The binder covers a surface of bacterial translation initiation factor IF-3 where a long, charged helix runs beside short strands and loops bearing nonpolar side chains. The binder itself is a 67-residue minibinder, with two helices joined by a loop.

Target sequence: MEVKIISKDFLLNEEIREKEVRVIGSNNEQLGIILTKEALRIAEEKELDLVLIAPTANPPVCKIMDYGKFLYEQSKKEKEARKNQKIVNIKEIRLSPNIEEHDIAIKANNARKFLLDGDKVKVTVRFRGREADYSHVGHDILNSFSSRLEDVCVIEKPAKLEGRNMILILAPKRA

Starting binder: PSILEIIEEELAKTAQLLREIELLFRFAPPASEESARELKRNEDTAMSMLVAVERMIEGVRELIARQ

Modelled complex:
Amino acid sequence: MEVKIISKDFLLNEEIREKEVRVIGSNNEQLGIILTKEALRIAEEKELDLVLIAPTANPPVCKIMDYGKFLYEQSKKEKEARKNQKIVNIKEIRLSPNIEEHDIAIKANNARKFLLDGDKVKVTVRFRGREADYSHVGHDILNSFSSRLEDVCVIEKPAKLEGRNMILILAPKRA
Amino acid sequence: PSILEIIEEELAKTAQLLREIELLFRFAPPASEESARELKRNEDTAMSMLVAVERMIEGVRELIARQ
């Protein structure tokens, strides 16, 4: 009985109540769909465990392996994946429809810093009142903005008018 | 149960399925070296998804604790 410190995530050996299971052998060979009793016999013969790795599959899937070693390797894989996963932040930069080129450059420099830090940038042009030709004005502004950042970003979502906001999403360059 | 508690339970079920999927990719027999690379890529993707769901669970638990 495994006590307390690590909860048991997998059913083993005689804990497996299914009559038939798909079995992956210790060398990853496919043993096919066989009686659980037969799978147990094979595992015992090799001094290994029959581990229920996919209980929700139909039929359920088991693998013959050393359970203790598997738990250690699983924990290690999960820790590495958690360590390596980057939280992606999205920074918003707002531009007025009457913004001039100098101010576009200033705002683009701010976006550059965010992109170099690995963040995505949501660039929004917000229109007010009955401004004529929202699409034309917004595209011109956002094209000028994004052209200044071609070396550090890719366009994830192209400029699109959504209500009174034209929205462009930039992502950092990477492989 | 509250809506937040329902969300936590559904995310836990999702995490369990992703763990199963990652193991199935990990132990699937490759037909070729190209197939092996595709299986490994999908295994890594499933692991990344699992970690993301686990982080969502952690966030939901913090929200529940603040209620």

All structures and outcomes here come from computation, and none has been measured in an experiment. Each step mutates the incumbent, the best design so far, and is compared with it. Mutations are always in the binder.

## Step 1

What follows from Q16->H, F27->Y, E43->Q and E58->L, spread over both helices?

The variant ties with the incumbent, which stays. Binder Y27 keeps the old contacts with target I53 and K63 and adds I24, while H16 and L58 reach target I6 and I5. Salt bridges from binder E43 and E58 to target K77 and R82 disappear, so gains and losses may cancel.

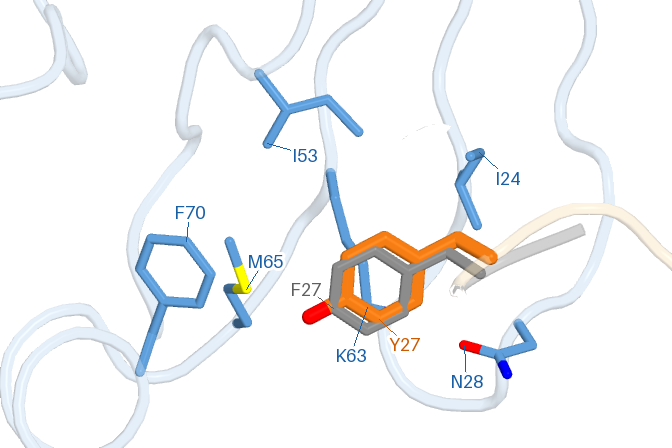
F27->Y near target I24, I53 and K63, with the old side chain gray, the new one orange and target residues blue. In every panel, a dashed line is a polar contact in that particular model; a bond that most other predictions lack is treated as absent in the text.

## Step 2

How does E20->R fare in the first helix?

It comes out behind in the prediction and is dropped. Binder E20 lay against target A54, P55 and T56, hydrogen bonding to the backbone and side chain of T56. Arginine retains only the P55 contact. This loop probably favors a hydrogen bond acceptor, which carboxylate supplies and arginine's side chain cannot.

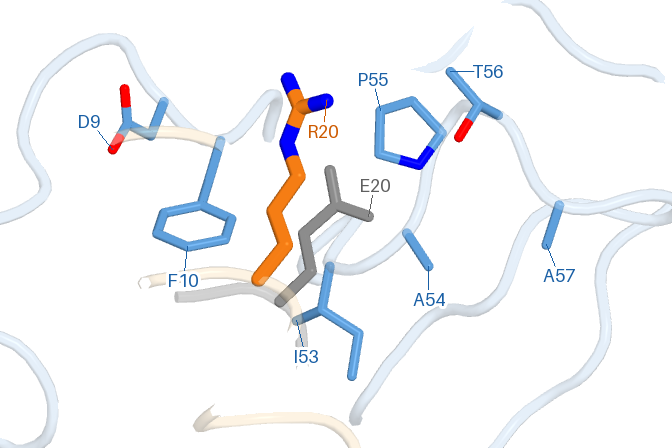
E20->R beside target A54, P55 and T56.

## Step 3

Where do L23->V, S48->L, L50->F and R55->K leave the design?

It is about level, and the incumbent holds. Binder V23 meets target F10, I53 and F70 as leucine did, suggesting that this greasy patch accepts a smaller aliphatic group. F50 gains contact with target I6 and E78, but L48 and K55 lose backbone hydrogen bonds involving target Q85 and R82.

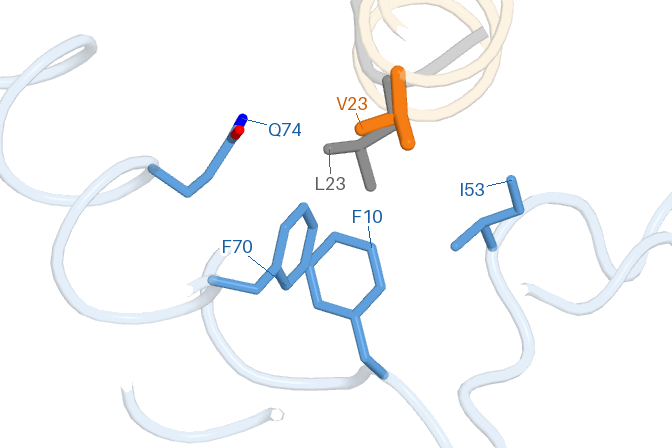
L23->V among target F10, I53 and F70.

## Step 4

What happens with L23->N, P29->L, K40->R and E54->D?

The variant is inferior by the score and is discarded. The model cannot place it reliably, so its contacts are unknown. Putting polar asparagine where binder L23 met target F10, I53 and F70 is a plausible cost, though the other mutations may contribute.

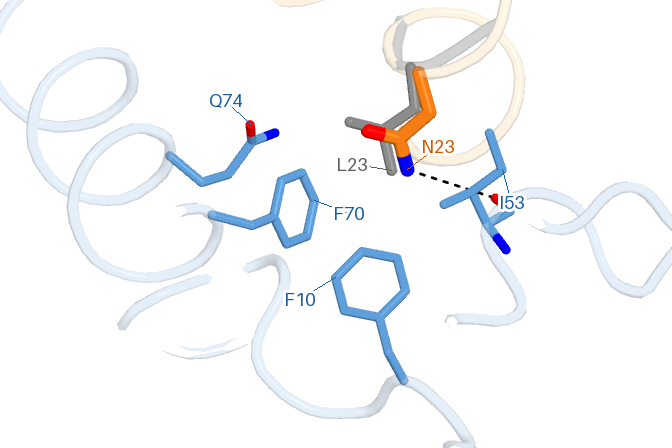
L23->N with target F10, I53 and F70.

## Step 5

How do E20->M, F27->Q, R55->L and E58->Y perform together?

They come out far behind, with no dependable placement on the target, and are dropped. Methionine lacks the carboxylate that bonded to target T56, and glutamine removes the ring that rested on target I53 and K63. The binder side chains facing target R82 also turn uncharged, so no single cause can be assigned.

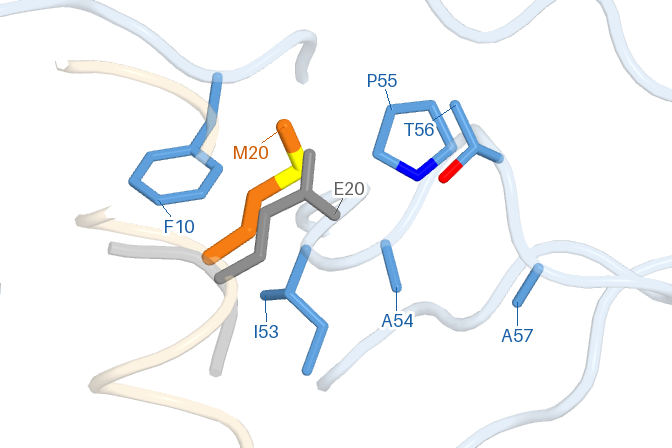
E20->M with target A54, P55 and T56.

## Step 6

What does R55->W do in the second helix?

The score is essentially unchanged, and the incumbent remains. Binder R55 hydrogen bonded to the backbone of target R82 while bringing two positive charges close. Tryptophan gives up both the bond and the likely repulsion and leans on target I87, apparently an even trade.

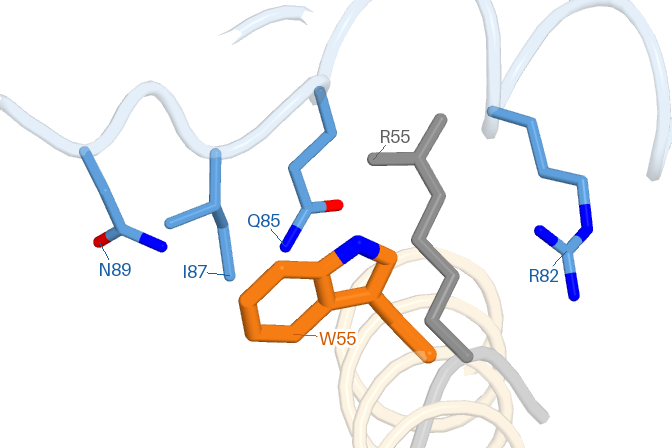
R55->W near target R82, Q85 and I87.

## Step 7

What comes of E22->Q in the first helix?

It is superior by the score and becomes the incumbent. Binder E22 only grazed target Q74 and K77, whereas Q22 hydrogen bonds to Q74, perhaps because an amide can donate as well as accept. Nearby, binder R26 gains a salt bridge with target E73, and F27 adds contacts with target M65 and F70. The benefit may lie in this wider settling.

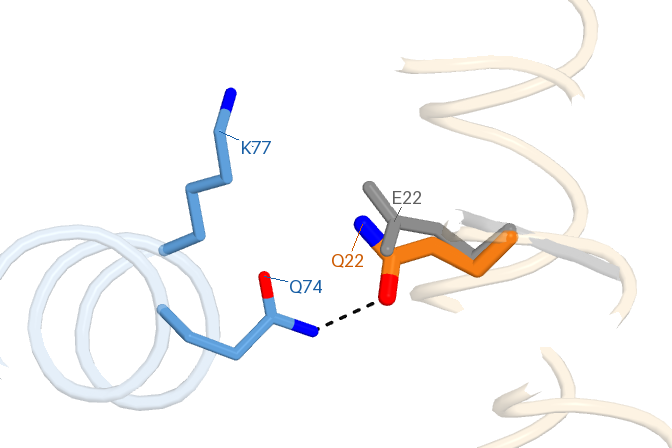
E22->Q beside target Q74 and K77.

## Step 8

How does the design respond to P29->K in the loop, with S48->N and L50->Y in the second helix?

It comes out ahead, and all three mutations carry forward. Binder N48 makes a backbone hydrogen bond with target Q85, which serine only brushed in the incumbent. Y50 skims target E78 as leucine did, K29 trades proline's contact with target Q30 for a faint one with N28, and binder E54 loses its salt bridge to target R82. These contacts do not clearly explain the gain.

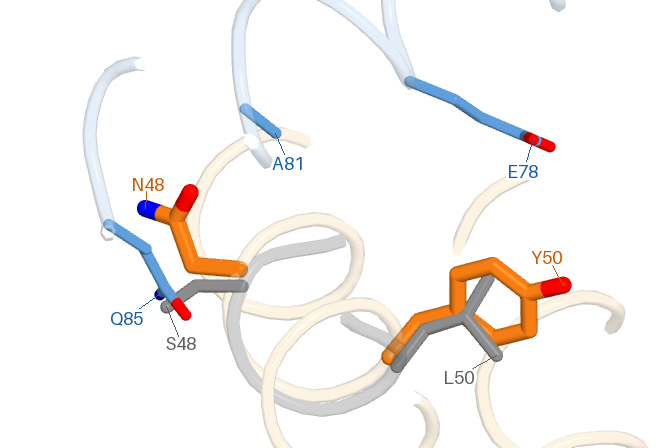
S48->N and L50->Y near target E78, A81 and Q85.

## Step 9

What is the effect of A12->L in the first helix?

The prediction is about even, so it is not kept. Binder A12 had no stable contact, and leucine only brushes target I5 and I6. Binder A15 and E54 gain contacts with that segment, but salt bridges to target D9 and R82 are lost, possibly offsetting them.

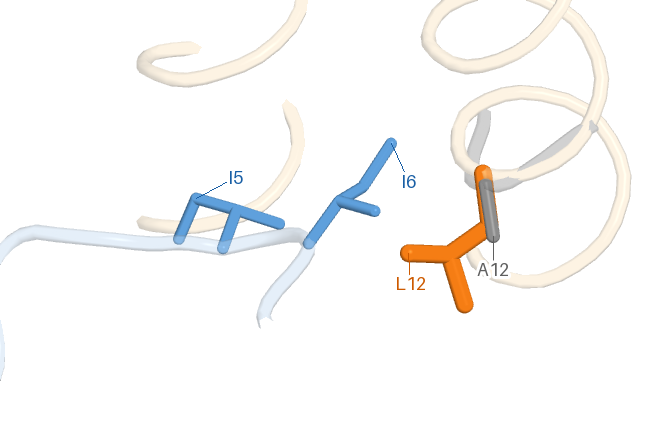
A12->L near target I5 and I6.

## Step 10

What results from combining I3->E, A12->L, E20->D and E54->M?

This variant is superior by the score and takes over as incumbent. Binder L12 now rests on target I5 and pairs backbone to backbone with I6. M54 also meets I6, a nonpolar partner suited to methionine, and binder K13 and Q16 reach target V3 and K4. D20 preserves the hydrogen bonds to target T56, while E3 stays off the interface. Holding the target's N-terminal segment probably helps, but A12->L alone made no difference, so the credit belongs to the combination.

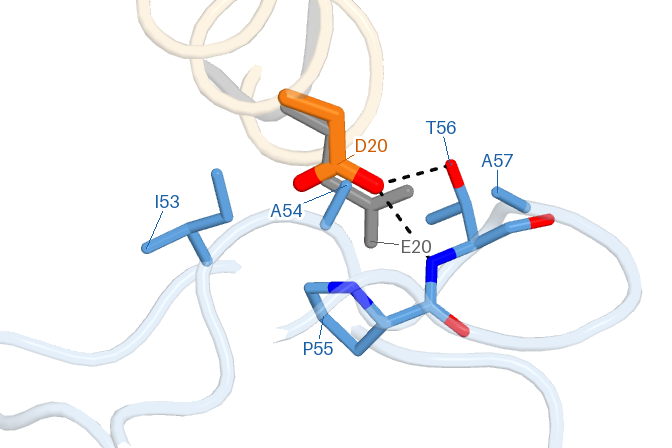
E20->D beside target A54, P55 and T56.

## Step 11

How do D20->M, Q22->R and A28->T compare with the incumbent?

They are far inferior by the score and are set aside. No trustworthy binding position emerges. Methionine again replaces the carboxylate at target T56, and arginine replaces the amide at target Q74, close to positive K77. Either could be costly, and the loop mutation is not tested separately.

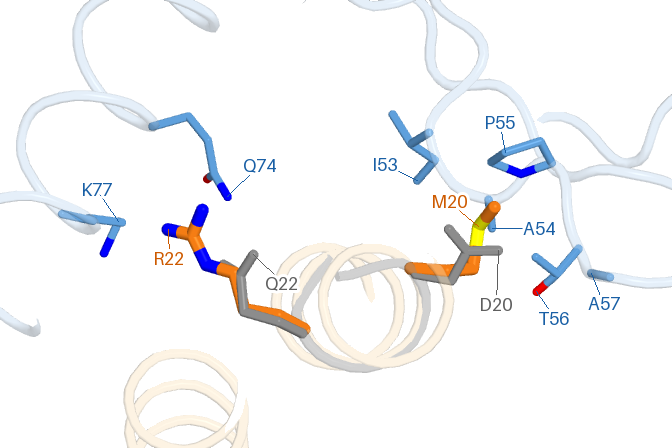
D20->M and Q22->R with target T56, Q74 and K77, the variant laid onto the earlier design's pose.

## Step 12

What do Q16->M, L23->F and E58->M bring?

The design falls far behind in the prediction, and the incumbent stands. Binder F23 keeps target F10, I53 and F70 and adds Q74, but its bulk may shift the helix. M16 loses glutamine's contacts with target K4, I6 and P55, and M58 forfeits the salt bridge to target R82. The backbone bond between binder L12 and target I6 also goes.

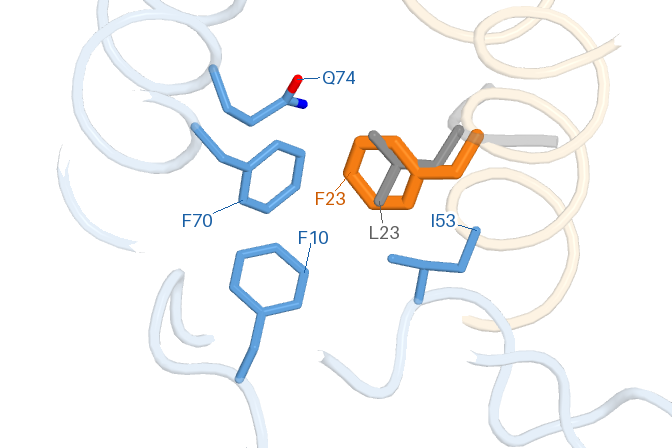
L23->F among target F10, I53, F70 and Q74.

## Step 13

How does K13->R turn out in the first helix?

It draws level by the score and is not adopted. Both side chains lie against target V3, and their similar length and charge probably make them interchangeable here.

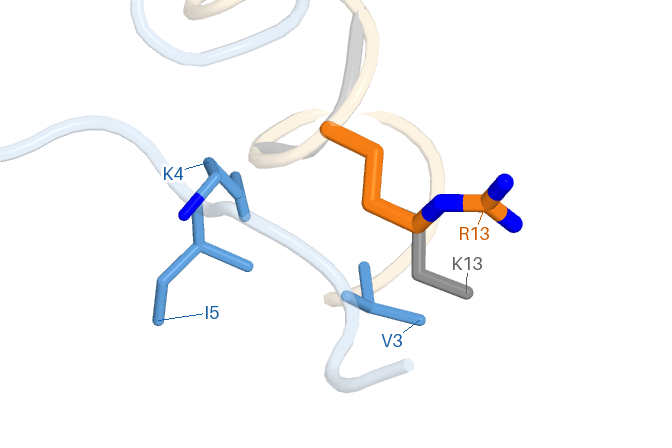
K13->R near target V3, K4 and I5.

## Step 14

What is the result of L12->D, D20->Q, F27->M and A52->V?

The variant comes out far behind and is discarded. Binder D12 loses leucine's hold on target I5 and I6, as might be expected of a charge beside nonpolar residues. Q20 still hydrogen bonds to target T56, but no longer to its backbone. M27 gains target I24 while losing M65 and F70, and V52 remains peripheral. Several anchors weaken together, so the blame cannot be divided.

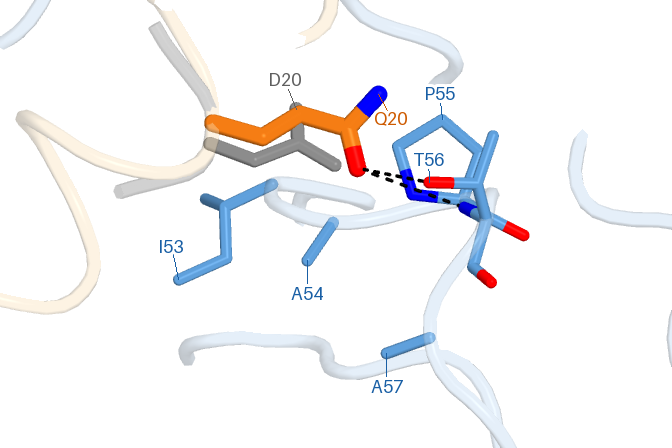
D20->Q beside target A54, P55 and T56.

## Step 15

Where do K29->Q, E43->D, M47->Y and R55->E lead?

The outcome is far inferior by the score, leaving the incumbent in place. Binder D43 keeps the salt bridge to target K77, Y47 keeps methionine's partners, and Q29 makes only glancing contacts. E55, however, loses hydrogen bonds to the backbone of target R82 and Q85, which its carboxylate cannot donate. Binder L12 and K13 also release the target's N-terminal segment. That may matter more, since other replacements of R55 were tolerated earlier.

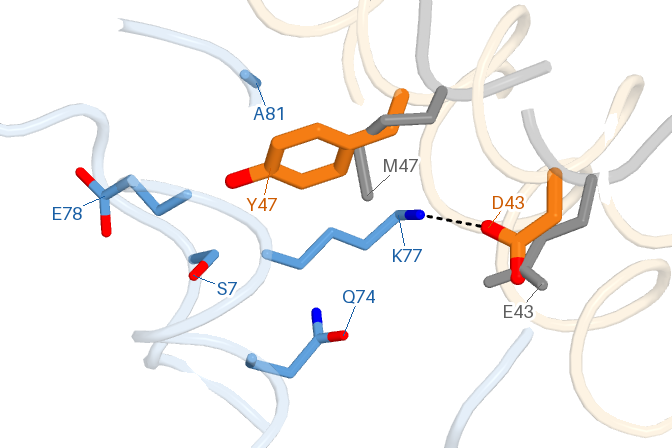
M47->Y and E43->D near target K77, E78 and A81.

## What this target favors

The best design comes from step 10 and carries the mutations of steps 7, 8 and 10. It is far superior to the start by the score, with a confidently predicted interface.

Final binder: PSELEIIEEELLKTAQLLRDIQLLFRFAKPASEESARELKRNEDTAMNMYVAVMRMIEGVRELIARQ

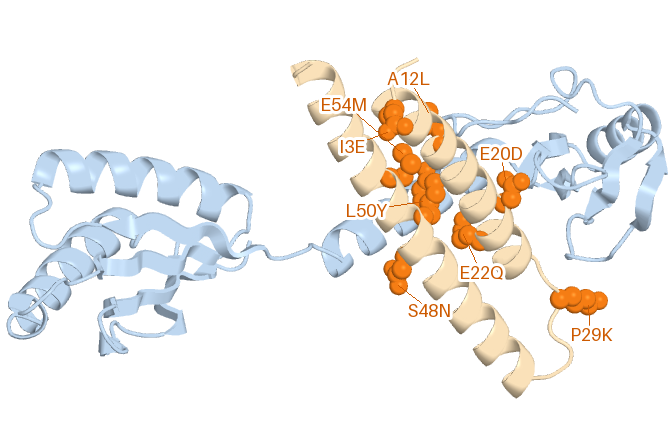
The final complex, with the target pale blue, the binder pale orange and side chains that differ from the start as orange spheres.

The predictions favor a carboxylate, D or E, at binder position 20 to bond with target T56. They favor a moderate aliphatic side chain at 23 against target F10, I53 and F70, an aromatic ring at 27 over target I53 and K63, and glutamine at 22 facing target Q74. Nonpolar L12 and M54, as part of a combination, hold target I5 and I6. Along the target's helix, the best design uses nonpolar M47 and V51 against A81, and acidic E43 and E58 opposite K77 and R82.

The clearest thing to avoid is arginine at binder position 20. Uncharged residues there, asparagine or phenylalanine at 23 and aspartate at 12 also appear only in designs predicted to be inferior, though always alongside other mutations.